A proline sits in a surface loop of this bacterial GIY-YIG domain-containing protein, flanked by leucine and valine, near a helix rich in charged side chains. That surface is the target for an antibody Fv, whose VH and VL chains are each numbered sequentially. All structures and binding changes here are computed predictions, with no measurement to confirm them.

Target: MNYVYILMCSDNKTYIGCTDDLKERIDRHNKGSVPATKDRLPVKLISYFAFLNKYTAFNFEKYLKSGSGRAFLKKHDIII

Starting Fv: VH: QITLKESGPTLVKPTQTLTLTCTFSGFSLSTAGMAVSWIRQPPGKALEWLASIYSKDNKQYNPSLKSRLTVTKDTSKNQVVLTMTNMDPVDTATYYCARVEAGILDYWGQGTLVTVSS VL: DIQMTQSPSSLSTSVGDRVTITCRASQDILDYLAWYQQKPGKAPKLLIYDASKLQSGVASRFSGSGSGTDFTFTISSLQPEDVATYFCQQRWGLYYTFGQGTKLEIK

The predicted pose of the binder on its target:
């Protein structure tokens, strides 16, 4: 299973990532072992999407990081 | 070995500002993912989280108390300071500091009882 | 705000008995739950983290289980030194909330 996940960070901004082990990855964020979030702790998991196909997950992560992806997240009340 | 100890006044009058210091050893707040939290416990009641401060000076506050709380750190002294304004008798509690590692409160100080009375 | 409700509020039982304490979260917190022991006049001590993982140096008679909203803490065989208040704590949100505690006594 491949997960695209969304974190709320301490700066009130989101982080979007992809992983095959969601709990391990969230724990690594809160240990400070992920450079993109180590200065933005604590982080909270607010949503995730699960995909069987890893290329589908990768493409969805890329989409969510785009302007239209952000609009999608706001439209569905996933982010503010 | 990891230790934390709370220090400050044990008696405060209503409306005064409480300042508590947590002095710790055996770890550093310069390490990513480390934090110190303040938690209080009124006599016979549940624990209540107050605030946390992280290695990069990121701070989190209990929303119901945020306007009254300030947390700061002095990394060179291994100290964290909690300031709580406008104290009231309902704020009488034992105040603890604790280490946060990867989001887990794993080591706690012994606590200090703060009584708020006229 | 995630509320934690423990049951029972107090318990009196005999040395060697199995002890069970429950904790319910007001929403799904996955396994982001910890159990603490607090003896009178002492600081809380972490026993169990992430619902079921035993903290280093903690006796194996202590265990935890559950996920989602319902969690159980167990002492397999009560010892005299286990007289304390026990409470759960969630870490799912960006802040911590605690159960009200269960006072455990020996008959």
């Amino acid at each position: 299973m491949n997960y695209v996940y969304i974190l709320m960070c301490s700066d009130n901004k989101t982080y979007i990532g992809c992983t095959d082990d969601l709990k391990e990855r969230i724990d690594r964020h809160n240990k400070g072992s992920v450079p993109a979030t180590k200065d933005r702790l604590p982080v909270k998991l607010i949503s995730y999407f699960a995909f069987l196909n890893k290329y589908t997950a990768f493409n969805f992560e890329k989409y969510l990081k785009s302007g239209s992806g952000r609009a999608f997240l706001k439209k569905h009340d996933i982010i503010i | 070995q990891i230790t934390l100890k709370e220090s400050g006044p044990t008696l405060v009058k209503p409306t005064q500002t409480l300042t508590l210091t947590c002095t710790f050893s055996g770890f550093s707040l310069s390490t990513a993912g480390m934090a110190v939290s303040w938690i209080r416990q009124p006599p016979g009641k549940a624990l209540e989280w107050l605030a946390s401060i992280y290695s990069k000076d990121n701070k989190q506050y209990n929303p119901s108390l945020k306007s009254r709380l300030t947390v700061t750190k002095d990394t060179s002294k291994n100290q964290v300071v909690l300031t709580m304004t406008n104290m009231d008798p309902v704020d009488t509690a034992t105040y603890y500091c604790a280490r946060v590692e990867a989001g887990i409160l794993d080591y706690w100080g012994q606590g200090t009882l703060v009584t708020v009375s006229s | 705000d995630i509320q934690m409700t423990q049951s029972p509020s107090s318990l009196s039982t005999s040395v060697g008995d199995r002890v069970t304490i429950t904790c319910r979260a007001s929403q799904d917190i996955l396994d982001y739950l910890a159990w603490y022991q607090q003896k009178p006049g002492k600081a809380p001590k972490l026993l169990i983290y992430d619902a079921s993982k035993l903290q280093s140096g903690v006796a194996s008679r202590f265990s935890g289980s559950g996920s989602g909203t319902d969690f159980t803490f167990t002492i397999s065989s009560l010892q005299p030194e286990d007289v304390a208040t026990y409470f759960c704590q969630q870490r799912w949100g960006l802040y911590y909330t605690f159960g009200q505690g269960t006072k455990l006594e020996i008959k």

At the start, CDR-H2 covers the proline loop, CDR-L3 follows the adjoining strand, and the remaining binding loops mostly face the helix. Each candidate is made from the current lead, initially this Fv, and compared with it.

## Candidate 1: Both third loops

VH Gly103Arg + VL Leu94Phe greatly reduces predicted binding. VH Gly103 has no steady target contact, while VL Leu94 rests on target Pro42, Val43 and Lys44. Both replacements add bulk, but the mutant cannot be placed reliably, so the cause stays open.

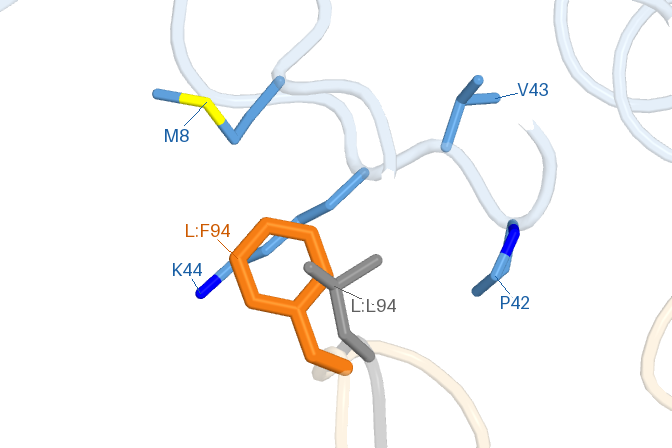
VL Leu94Phe overlaid on the earlier pose, with the old side chain gray, the new one orange, and target Met8, Pro42, Val43 and Lys44 blue. These views use one predicted model apiece and draw its polar contacts as dashes; the discussion ignores those that don't recur across predictions.

## Candidate 2: Trading polarity

With VH Asn58Val + VL Leu94Gln, the modelled interface deteriorates sharply. VH Asn58, in CDR-H2, hydrogen-bonds to the backbone of target Asp39 and Leu41, which valine's side chain cannot do. Glutamine meanwhile brings a polar group to a largely nonpolar contact. Either mismatch could contribute.

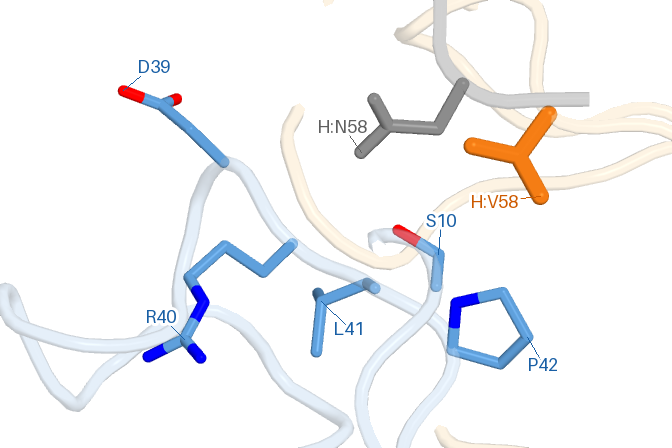
VH Asn58Val beside the target loop from Asp39 to Pro42.

## Candidate 3: An indole and an amide

VH Asn58Trp + VL Gly93Gln is predicted to bind far more weakly. Tryptophan replaces the compact amide that reaches the target backbone. Glutamine replaces a CDR-L3 glycine that only grazes target Lys44 but may help its own loop turn. No dependable new contacts emerge.

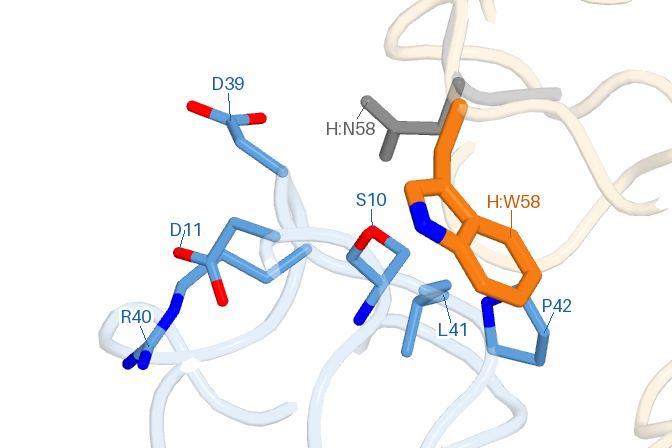
VH Asn58Trp overlaid on the earlier pose, near target Ser10, Asp39 and Leu41.

## Candidate 4: A wider ring, an added hydroxyl

Predicted binding falls steeply with VH Tyr54Trp + VH Ala102Ser. In the current lead, VH Tyr54 lies against target Leu41 and Pro42, a natural setting for an aromatic ring, and VH Ala102 touches target Lys31. Tryptophan's size or serine's polarity might upset that fit.

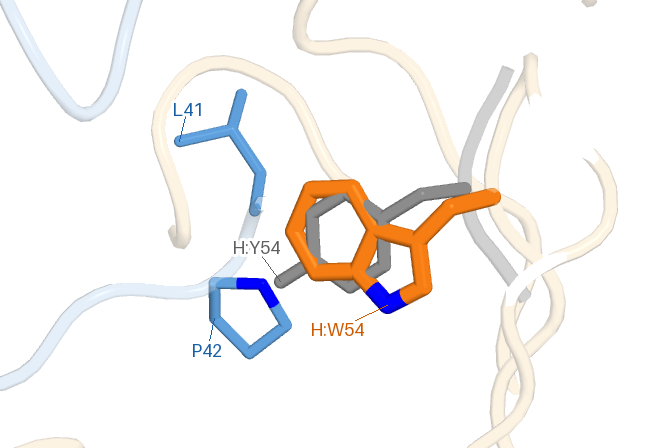
VH Tyr54Trp with target Leu41 and Pro42.

## Candidate 5: CDR-H1 and CDR-H2

VH Gly33Phe + VH Asn58Asp leaves predicted binding much reduced. VH Gly33 skims target Asn30, Lys31, Gly32 and Leu41, possibly leaving no room for a ring. Aspartate keeps the shape of VH Asn58, but adds charge and cannot donate a hydrogen bond to the target backbone.

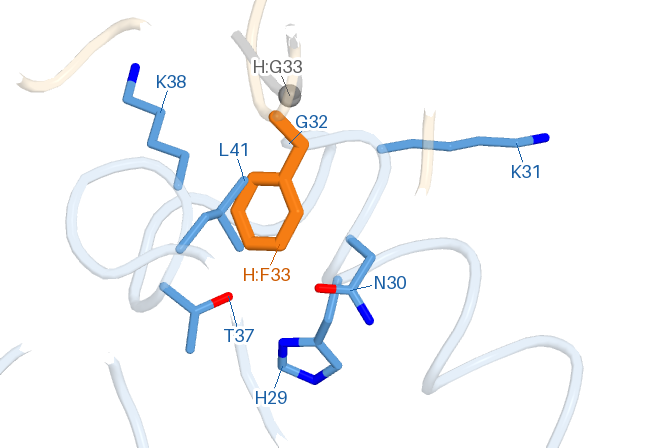
VH Gly33Phe overlaid on the earlier pose, near target Asn30, Lys31, Gly32 and Leu41.

## Candidate 6: Nonpolar groups at the helix

The modelled interface deteriorates badly with VH Ala102Leu + VL Tyr32Phe. The original residues lean on target Lys31 and Lys23, respectively. Leucine needs more space and phenylalanine lacks a hydroxyl, but without a trustworthy complex neither can be singled out.

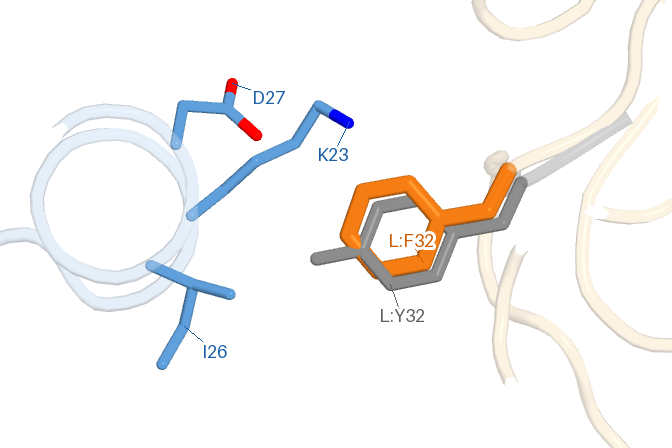
VL Tyr32Phe overlaid on the earlier pose, with target Lys23, Ile26 and Asp27.

## Candidate 7: Two glycines

VH Gly33Leu + VL Gly93Trp is predicted to bind much more weakly. Both glycines only brush the target, yet light contact need not mean spare room. Large side chains could crowd the interface or change loop shapes that depend on glycine.

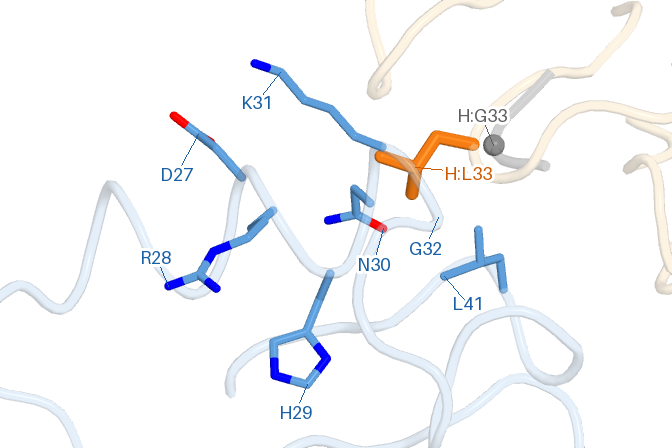
VH Gly33Leu overlaid on the earlier pose, beside target Asp27 through Gly32 and Leu41.

## Candidate 8: The VL aspartates

VL Asp31Arg + VL Asp50Leu sharply reduces predicted binding. Both aspartates form salt bridges with target Lys23, although VL Asp50 also sits near the similarly charged target Asp27. Removing both acids and facing the lysine with arginine probably costs more than relieving that repulsion gains.

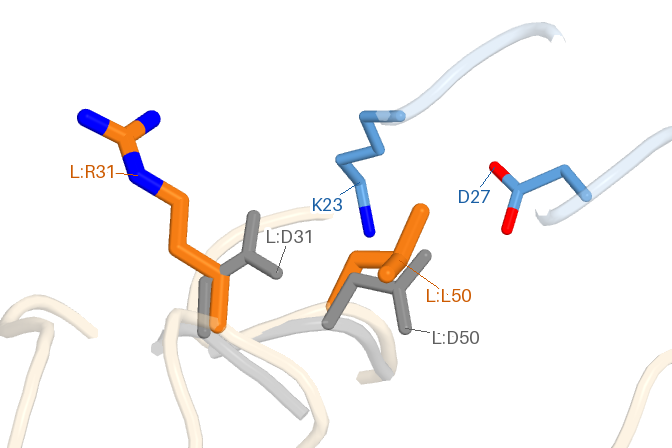
VL Asp31Arg + VL Asp50Leu overlaid on the earlier pose, with target Lys23 and Asp27.

## Candidate 9: Trimming CDR-H2

With VH Tyr54Phe + VH Asn58Ser, predicted binding drops heavily. Phenylalanine retains a ring for target Leu41 and Pro42, but serine may be too short to reach the loop's backbone. Valine, tryptophan, aspartate and serine at VH 58 all accompany large losses, suggesting that asparagine matters, though none is tested alone.

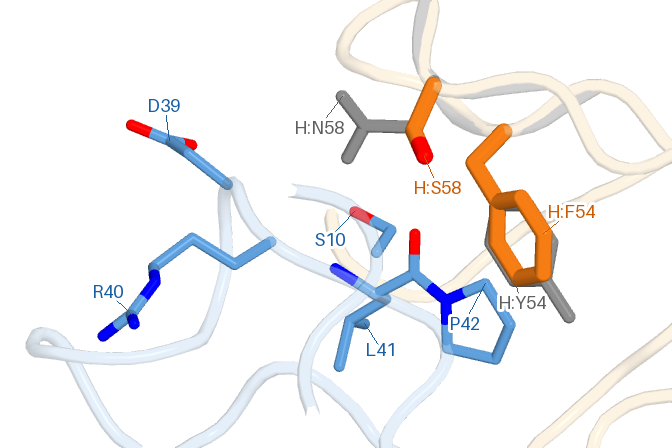
VH Tyr54Phe + VH Asn58Ser overlaid on the earlier pose, along target Asp39 to Pro42.

## Candidate 10: Hydroxyls in CDR-L3

VL Arg91Thr + VL Leu94Tyr leaves predicted binding essentially unchanged. Threonine gives up arginine's salt bridge to target Asp27, which gains a hydrogen bond from VL Tyr32. VL Tyr94 touches target Pro42 and Lys44 but not Val43, and VH Ala32 loses contact with target Gly32. Gains and losses seem to cancel, and the starting Fv remains the current lead.

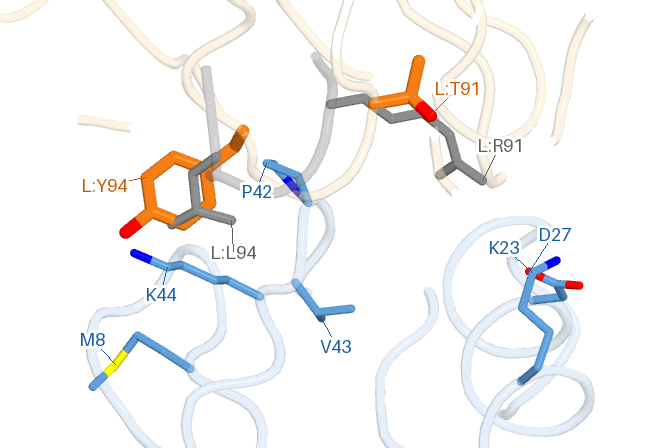
VL Arg91Thr + VL Leu94Tyr with target Lys23, Asp27 and Pro42 to Lys44.

## Candidate 11: Two phenylalanines

VL Trp92Phe + VL Leu94Phe improves predicted binding and becomes the current lead. VL Phe92 preserves tryptophan's contact with target Leu45. VL Phe94 keeps target Pro42, Val43 and Lys44 while extending to Met8 and Cys9. That broader nonpolar contact is a plausible source of the gain, but VL Leu94Phe also appears in candidate 1, so its partner mutation evidently matters.

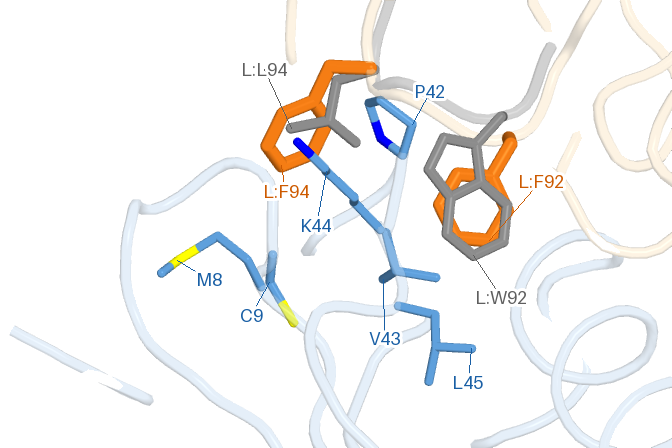
VL Trp92Phe + VL Leu94Phe against target Met8, Cys9 and Pro42 to Leu45.

## Candidate 12: Two lysines

The modelled interface deteriorates severely with VL Asp31Lys + VL Arg91Lys. The first mutation turns a salt-bridge partner of target Lys23 into a like charge, while the second keeps a positive charge available to target Asp27. The charge reversal, echoing candidate 8, is the likelier cause, though the new arrangement is uncertain.

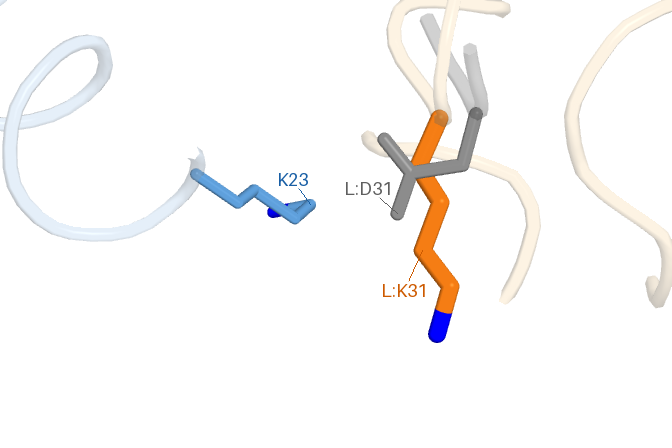
VL Asp31Lys beside target Lys23.

## Candidate 13: Proline and isoleucine

VH Ala102Pro + VL Tyr32Ile is predicted to bind far more weakly. Proline may distort CDR-H3 where alanine meets target Lys31, and branched isoleucine may not cover target Lys23 and Ile26 as the flat tyrosine ring does. There is no reliable structure to settle it.

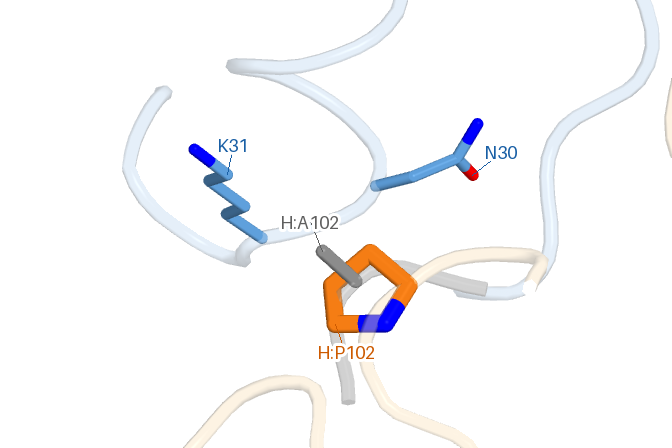
VH Ala102Pro with target Asn30 and Lys31.

## Candidate 14: A shorter acid, a new base

VH Glu101Asp + VL Tyr32Arg is predicted to bind more tightly, and both mutations carry forward. VL Arg32 exchanges tyrosine's packing against target Lys23 and Ile26 for a hydrogen bond to the Lys23 backbone and a salt bridge with target Asp27. This charge pairing probably helps. Neither acid at VH 101 touches the target steadily, so contacts cannot explain any contribution there.

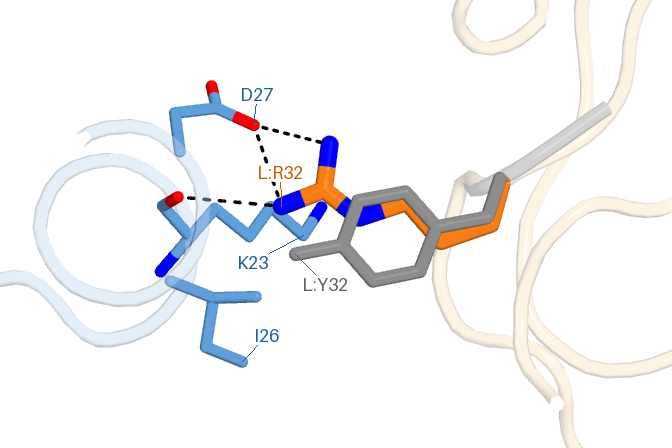
VL Tyr32Arg with target Lys23, Ile26 and Asp27.

## Candidate 15: Moving an arginine

The modelled interface improves with VH Gly103Arg + VL Arg91Tyr, making this the current lead. VH Arg103 lies against target Asn30 and Pro42, where glycine offers no lasting contact. VL Tyr91 gives up the salt bridge to target Asp27 and finds no steady partner. VL Arg32 loses its backbone hydrogen bond but still pairs with that acid, perhaps making VL Arg91 dispensable. Given candidate 1, any benefit from VH Arg103 seems to depend on its surroundings.

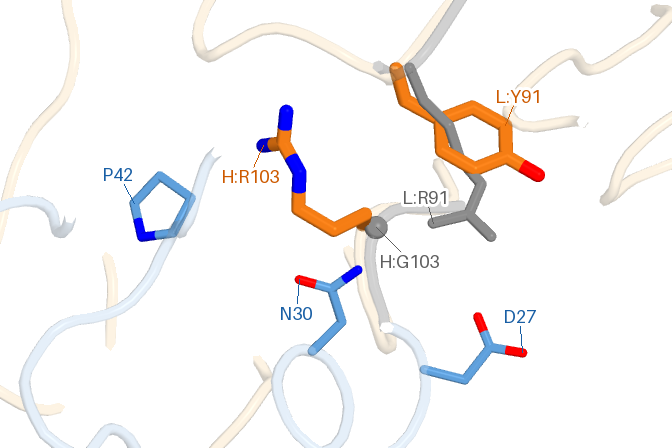
VH Gly103Arg + VL Arg91Tyr with target Asp27, Asn30 and Pro42.

## What the target wants

Candidate 15 is the best design overall, combining VH Glu101Asp + Gly103Arg with VL Tyr32Arg + Arg91Tyr + Trp92Phe + Leu94Phe. It is predicted to bind far more tightly than the starting Fv, with moderate confidence in the modelled interface.

Final Fv: VH: QITLKESGPTLVKPTQTLTLTCTFSGFSLSTAGMAVSWIRQPPGKALEWLASIYSKDNKQYNPSLKSRLTVTKDTSKNQVVLTMTNMDPVDTATYYCARVDARILDYWGQGTLVTVSS VL: DIQMTQSPSSLSTSVGDRVTITCRASQDILDRLAWYQQKPGKAPKLLIYDASKLQSGVASRFSGSGSGTDFTFTISSLQPEDVATYFCQQYFGFYYTFGQGTKLEIK

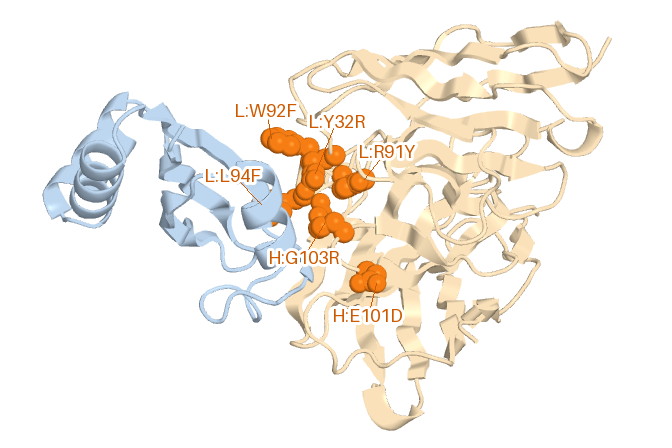
The final complex, with the target pale blue, the Fv pale orange and the mutated side chains as orange spheres.

The predictions favor surrounding target Pro42, using an aromatic ring at VH 54, glutamine at VH 60, a long arginine at VH 103 and phenylalanine at VL 94, which also reaches target Met8 and Cys9. Beside these, asparagine at VH 58 bonds to the target Leu41 backbone, and phenylalanine at VL 92 covers target Leu45.

Along the helix, they favor a positive partner for target Asp27, here VL Arg32, and a small alanine at VH 102 against target Asn30 and Lys31. VL Asp31 still touches target Lys23, although that lysine's original salt bridges are absent from the final model.

The predictions argue against positive charge at VL 31, replacing VH Asn58 or VH Ala102, and adding bulk at VH Gly33 or VL Gly93. Because every mutation comes paired with another, these preferences for individual positions remain inferences.